Engineer: The target is a type II toxin-antitoxin system PemK/MazF family toxin from an unclassified Bifidobacterium.

Target sequence: MVMQFFKGDVICTDFHPPKGHEQTKRRYAVVISNDDFNKECNLQIVCPISNGNNGFPLHFNIEDSLLNGHDAKYGKVSGFVQVEQMKSFDLNARDTEYIGRLSPVMMRRLTSAALSCLY

Starting minibinder: GRARELERRYNRLYNRRAKAILKEEFGIDVDDPESLRSLSDPERRRRAARVADRIGDAIIDRFERELRRLQ

A model of the two together, with the target as the first chain:
């Protein structure tokens, strides 16, 4: 099934394929690429959410920015969006699950931070 | 600081309004895990994304106006 992903979506997907007998490592991430890019390129630029370094300028604590981040399978989504760790994925080629959305105020901060990495 | 408190206030406003619209227009209760699964459906997600964008635009405009008054 082909899923559409939108800027601001929080997803859970496999970031690294398993090696030998290692378990697949699934992580939460936020889609930062815009809707035209996501549709036309069939690629999504995502920033992982992890236990980050509080105070690092490119790590953004989710706090109360997540609309519906409750997922009984994975627990409550929490942590830091790590903007400097942005990656280009084909989320439909991975075992990706939709989790929720980040607020537009947080997405403005993340977008500005991502742009600051380029200019 | 005051800017961070303003941001948190608007995040909560967005969450309240988006939750209300999801329930009213799509029958989705974000406090019900079974209801949240319907957000995986592509058509419902497309409609929900358009609503979220509309709410987001209004809230960002208001947030930016108030932020300017703090500066």
């Amino acid at each position: 099934m082909v899923m559409q992903f939108f800027k601001g979506d929080v997803i859970c997907t496999d970031f690294h394929p398993p090696k030998g007998h290692e378990q697949t490592k699934r992580r939460y991430a936020v889609v930062i690429s815009n809707d035209d890019f996501n549709k036309e390129c069939n690629l999504q630029i995502v920033c992982p959410i992890s236990n980050g370094n509080n105070g690092f300028p490119l790590h953004f604590n989710i706090e109360d920015s997540l609309l519906n981040g409750h997922d009984a399978k994975y627990g409550k989504v929490s942590g830091f969006v790590q903007v400097e760790q942005m990656k280009s994925f084909d989320l439909n080629a991975r075992d990706t699950e939709y989790i929720g959305r980040l607020s537009p105020v947080m997405m403005r901060r993340l977008t500005s931070a991502a742009l600051s990495c380029l200019y | 600081g005051r800017a961070r408190e303003l941001e948190r206030r608007y995040n909560r406003l967005y969450n309240r309004r988006a939750k209300a619209i999801l329930k009213e227009e799509f029958g989705i209760d974000v406090d019900d895990p079974e209801s949240l699964r319907s957000l995986s459906d592509p058509e419902r997600r497309r409609r929900a994304a358009r609503v979220a964008d509309r709410i987001g635009d209004a809230i960002i405009d208001r947030f930016e106006r108030e932020l300017r008054r703090l500066q």

Analyst: All structures and binding effects here are computed, not measured.

Engineer: Classify the effect of the binder swaps R4M+R12N+L22H+L36V on binding as increased, decreased, or unchanged.

Analyst: Decreased, by prediction. Originally, binder R4 and R12 form salt bridges with target E63 and D64, while L22 grazes target L67 and L36 rests against target N68. The mutant cannot be placed reliably. Losing both bridges may matter, but no swap is isolated.

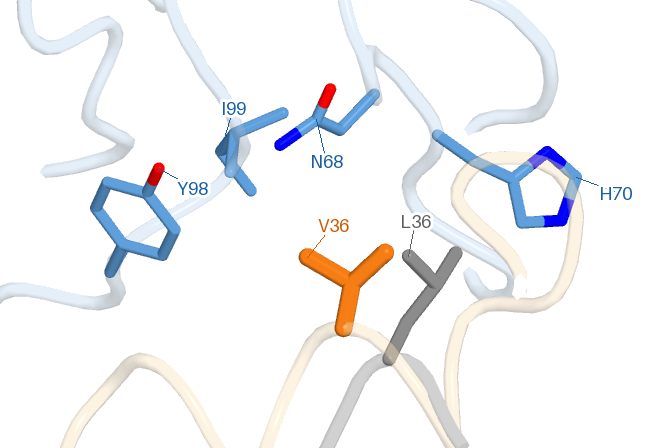
L36V near target N68, H70, Y98 and I99, with the old side chain gray, the new one orange and target residues blue. The close-ups each come from a single predicted structure, whose polar contacts are dashed; some don't hold up in repeat predictions, and the text doesn't count them.

Engineer: Hypothetically, would I60W make the starting design worse at binding or better?

Analyst: Far worse, as modelled. Binder I60 sits against target P104 and V105, and with tryptophan no dependable pose emerges. The rigid double ring is probably too bulky there.

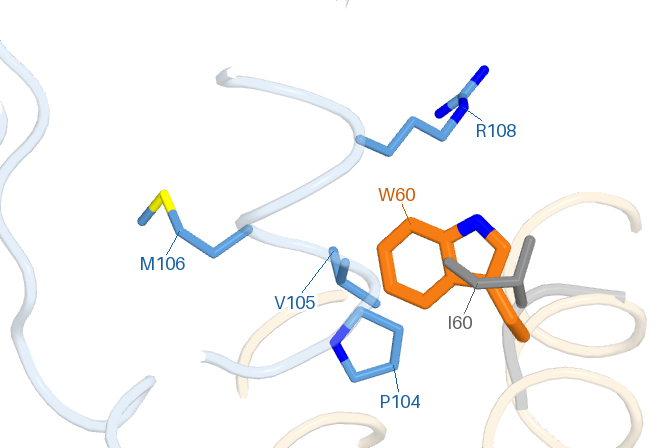
I60W overlaid on the earlier design's pose, beside target P104, V105, M106 and R108.

Engineer: Comment on whether N15V favours or disfavours binding.

Analyst: It strongly favours predicted binding, and this mutant becomes the current lead. Binder N15 hydrogen-bonds to the target's D64 backbone and touches L67; valine instead lies against target S65. Elsewhere, binder L22, L36 and F63 gain target L67, H70 and R108 respectively, while helix 2 loses packing against target N68 and Y98. A compact nonpolar group, cheaper to bury than an amide, may be worth more than the hydrogen bond.

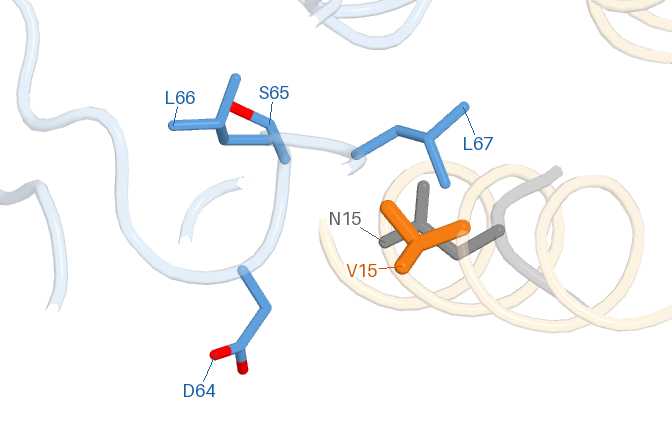
N15V beside target D64, S65, L66 and L67.

Engineer: How would you describe the impact of V30A+R45H on binding?

Analyst: Very negative, the prediction suggests. Binder R45 contacts target Y98 and bonds to its backbone. Histidine keeps the packing, adds target F6 and bonds instead to target D9 and the Q4 backbone. Binder position 30 only skims the target either way, while L36 loses target H70 and F63 loses target R108. These contacts don't clearly explain so large a drop.

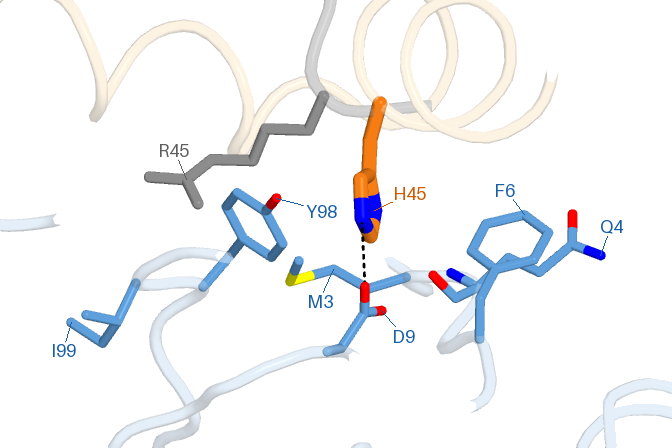
R45H among target M3, Q4, F6, D9 and Y98.

Engineer: Does L36F improve binding?

Analyst: No, it makes predicted binding much worse. Leucine touches target H70, whereas phenylalanine reaches target N68, G69, Y98 and I99. However, binder L22 and F63 lose target L67 and R108. In this sequence, the ring may gain local contacts at the expense of the overall fit.

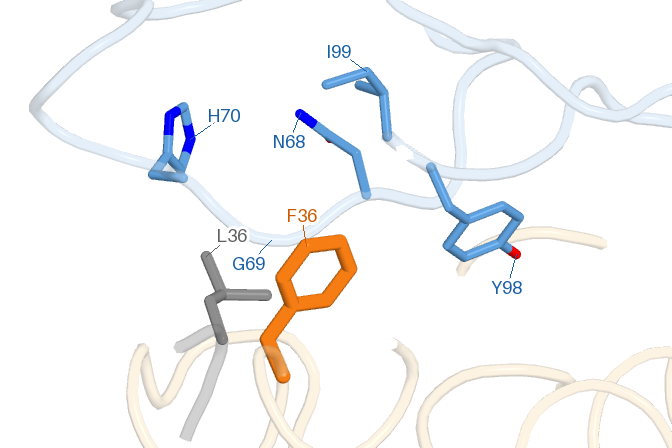
L36F beside target N68, G69, H70, Y98 and I99.

Engineer: Does R12A+E64D hurt binding?

Analyst: Yes, it is predicted to hurt. Alanine gives up binder R12's packing and salt bridge with target D64, while the shorter acid at binder position 64 still pairs with target R108. That points to the missing arginine, though the swaps aren't separated.

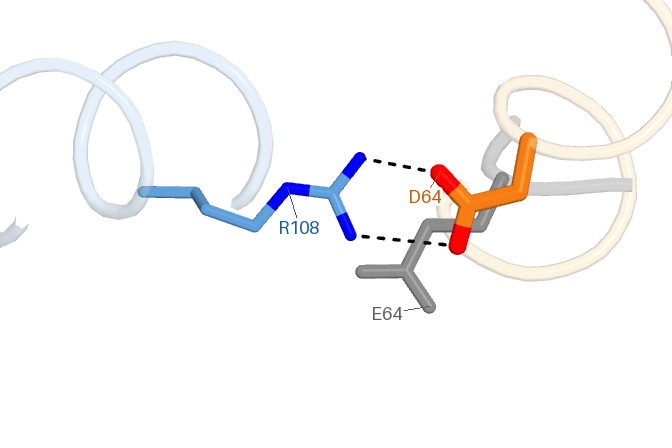
Binder swap E64D beside target R108.

Engineer: Classify the effect of V15R+P42I+R45V+A49E on binding.

Analyst: Greatly decreased, in the prediction. In the current lead, these four binder positions touch target S65, M1, Y98 and F6 respectively; the mutant has no trustworthy placement. Putting charges at two small nonpolar positions, 15 and 49, could be costly, but any of the four may contribute.

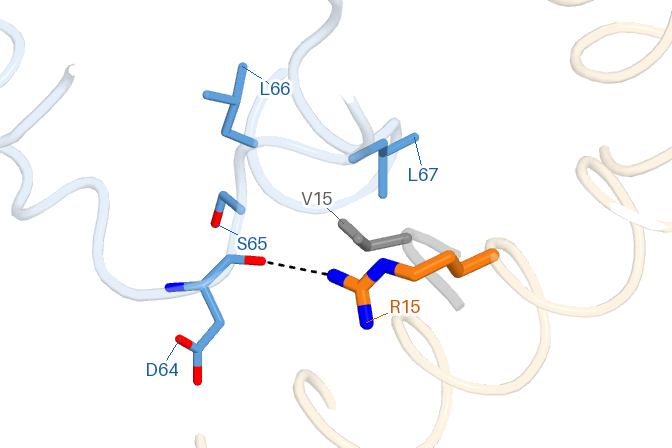
V15R near target D64, S65, L66 and L67.

Engineer: Hypothetically, would Y14E make binding worse or better?

Analyst: Much worse, as computed. Binder Y14 lies against target S103 and P104, and glutamate leaves the binding mode uncertain. Aromatic rings stack well on proline, offering a broad face that a carboxylate probably cannot replace.

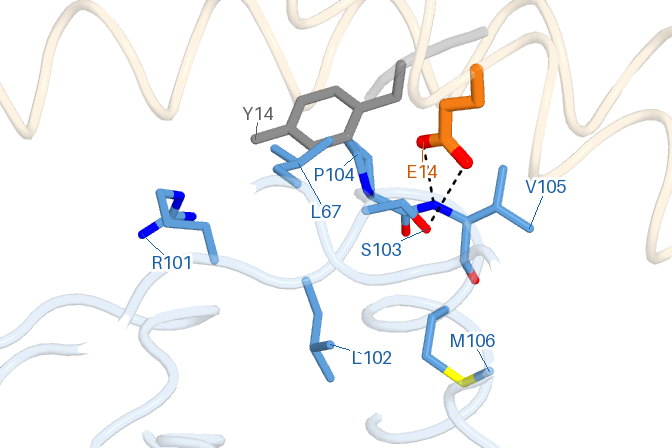
Y14E near target R101, S103, P104 and V105.

Engineer: Comment on whether R46E favours or disfavours binding.

Analyst: It disfavours modelled binding. Both side chains merely brush target F6, so the local contacts offer no explanation. Farther away, binder L22 loses target L67 and binder I60 loses target R108.

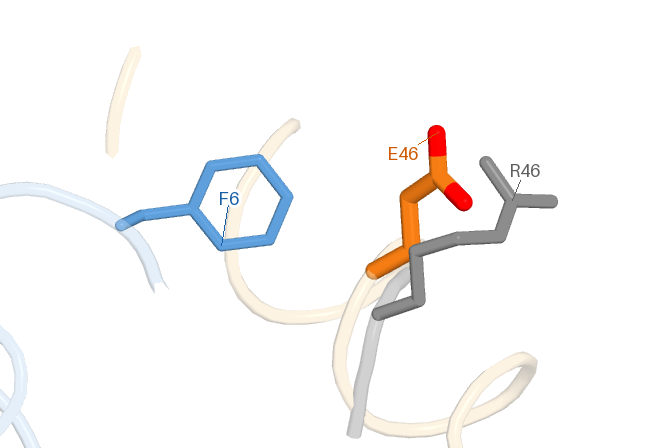
R46E beside target F6.

Engineer: How would you describe the impact of E7K?

Analyst: Strongly negative, by prediction. Binder E7 rests against target V105 and R109, forming a salt bridge with the latter. The mutant has no convincing pose, plausibly because lysine turns that attraction into repulsion.

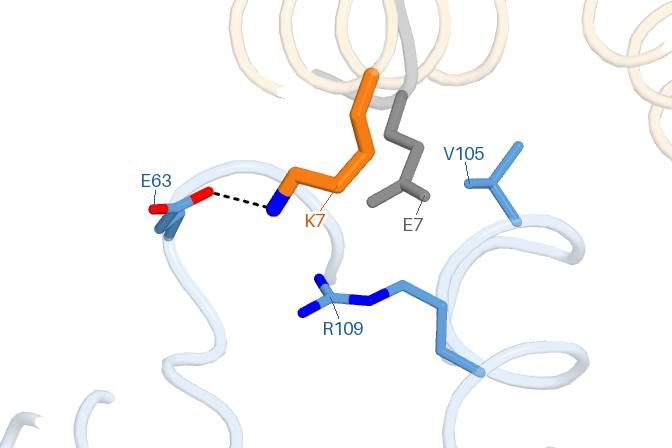
E7K near target E63, V105 and R109.

Engineer: Does R45H+I60M improve binding?

Analyst: Yes, predicted binding improves, and both swaps join N15V in the current lead. Histidine trades arginine's bond to the target's Y98 backbone for one to D9, and nestles against target M3, F5 and Y98. Flexible methionine keeps isoleucine's contacts with target P104, V105 and R108. Neither earns sole credit, but since R45H also appears in the much weaker V30A mutant, suspicion there shifts toward the alanine.

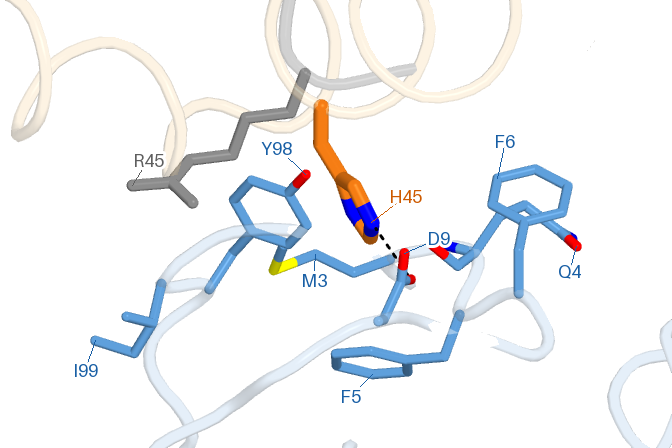
R45H among target M3, F5, D9 and Y98.

Engineer: Does V15F hurt binding?

Analyst: Yes, badly, according to the prediction. Valine touches target S65, and the ring extends to L66 and L67 as well, but binder R4 and A52 lose packing against target R109 and R101. Bulk here may shift the binder's seating, consistent with the V15R mutant.

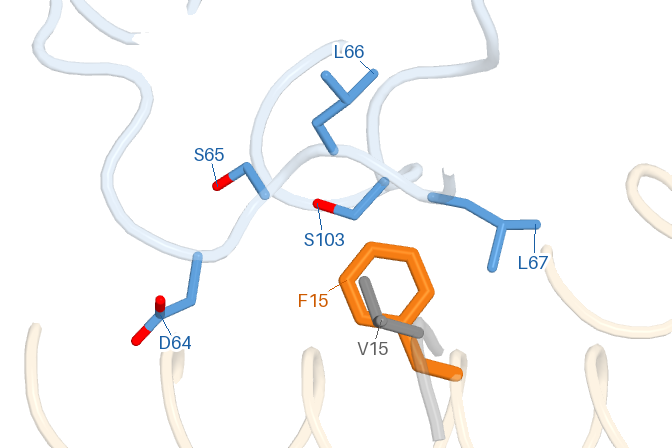
V15F beside target S65, L66, L67 and S103.

Engineer: Classify the effect of E7S+F63K on binding.

Analyst: Sharply decreased, as modelled, with no reliable pose. Serine cannot keep binder E7's salt bridge to target R109, and lysine puts positive charge where binder F63 meets target V105 and R108. Either could be damaging beside these arginines.

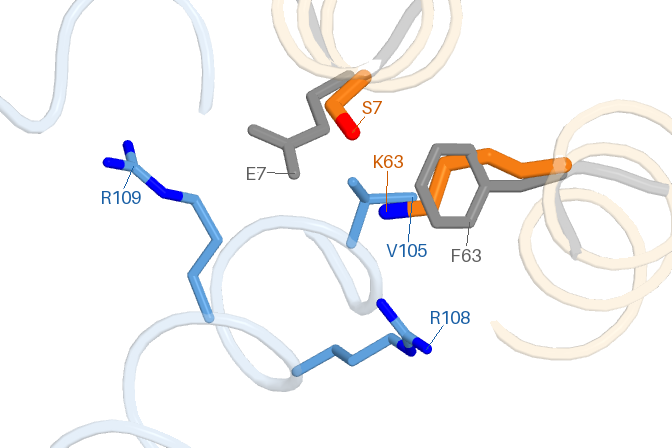
E7S+F63K overlaid on the earlier design's pose, near target V105, R108 and R109.

Engineer: Would R12M+V30S+L39M+A52S make binding worse or better?

Analyst: Far worse, by prediction. Binder M12 still touches target D64 but lacks the salt bridge, and M39 retains target Y98. Binder S30 meets target N68, where valine only skims that stretch, while S52 loosens alanine's contact with target R101. The lost bridge and added polarity are plausible causes, though inseparable here.

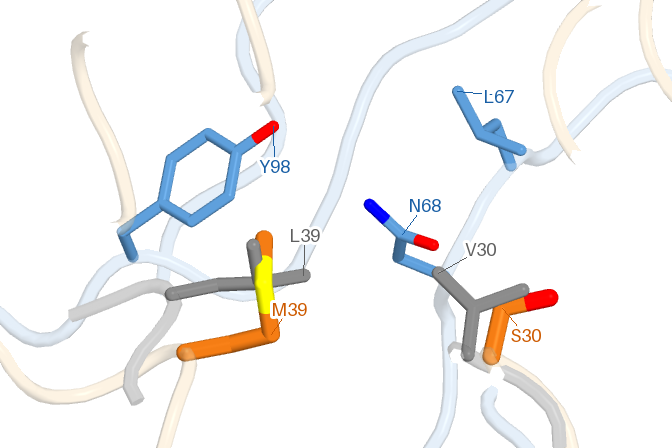
V30S+L39M near target L67, N68 and Y98.

Engineer: Comment on whether L36Q+S40W favours or disfavours binding.

Analyst: It is expected to disfavour binding. Glutamine exchanges leucine's packing against target N68 and H70 for hydrogen bonds to the target backbone at G69 and I99. Serine hardly reaches target M3, whereas tryptophan covers target M3, F5 and T96 through Y98. The extra contacts don't explain the decline; burying a polar amide may cost more than it returns.

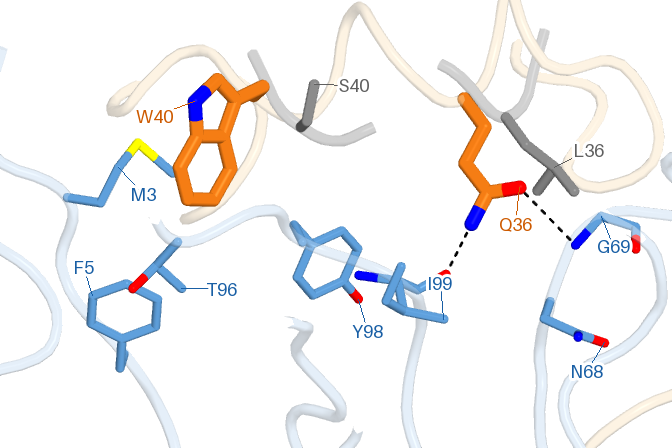
L36Q+S40W among target M3, F5, G69, Y98 and I99.

Engineer: How would you describe the impact of E5R+L36F+S40N+A52L?

Analyst: Positive, the prediction suggests, so all four enter the current lead. Binder F36 leaves leucine's partners, target N68 and H70, for G69, Y98, I99 and G100. Binder N40 bonds to the target's Y98 backbone, which serine does not, and L52 meets target L67 where alanine meets R101. Binder position 5 makes no lasting contact either way. L36F alone is strongly unfavourable in an earlier lead, so the other changes may accommodate the ring or simply outweigh it.

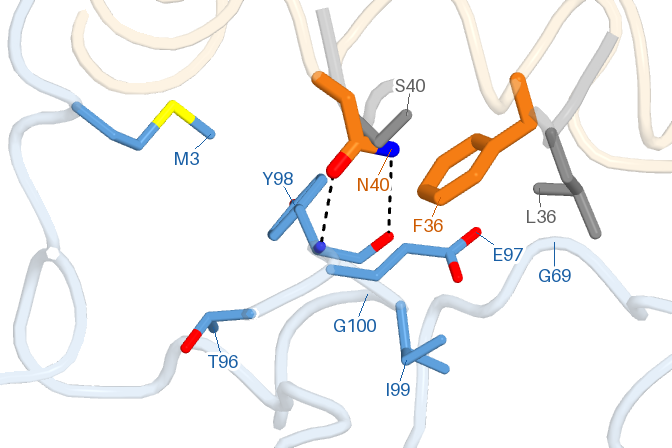
L36F+S40N beside target G69, Y98, I99 and G100.

Engineer: Which design is best overall?

Analyst: The one carrying E5R+N15V+L36F+S40N+R45H+A52L+I60M, with a confidently modelled interface and far better predicted binding than the start.

Final sequence: GRARRLERRYNRLYVRRAKAILKEEFGIDVDDPESFRSLNDPERHRRAARVLDRIGDAIMDRFERELRRLQ

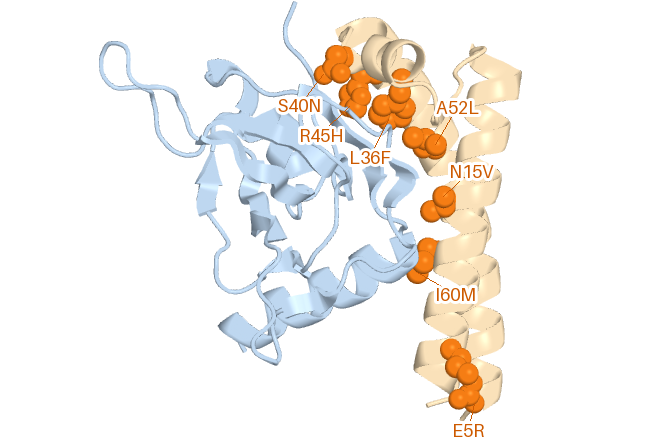
The whole final complex, with the target pale blue, the binder pale orange and side chains that differ from the start as orange spheres.

Engineer: What does this target want from a binder?

Analyst: On binder helix 1, the predictions favour an acid at 7 facing target R109, an aromatic ring at 14 against target P104, and a compact nonpolar residue at 15 beside target S65. Single swaps support these choices. Combined swaps suggest, less firmly, keeping binder R12 near target D64 and valine at loop position 30.

They also favour hydrophobic residues at binder 60 and 63 against target V105 and R108, with isoleucine or methionine at 60. Around target Y98, they favour binder F36, N40 and H45, with L52 against target L67, though only in combination.

They argue against tryptophan at binder 60, bulk at 15, lysine at 7, and glutamate at 14 or 46. Extra contacts at one position are no guarantee of better predicted binding, especially when packing elsewhere is lost.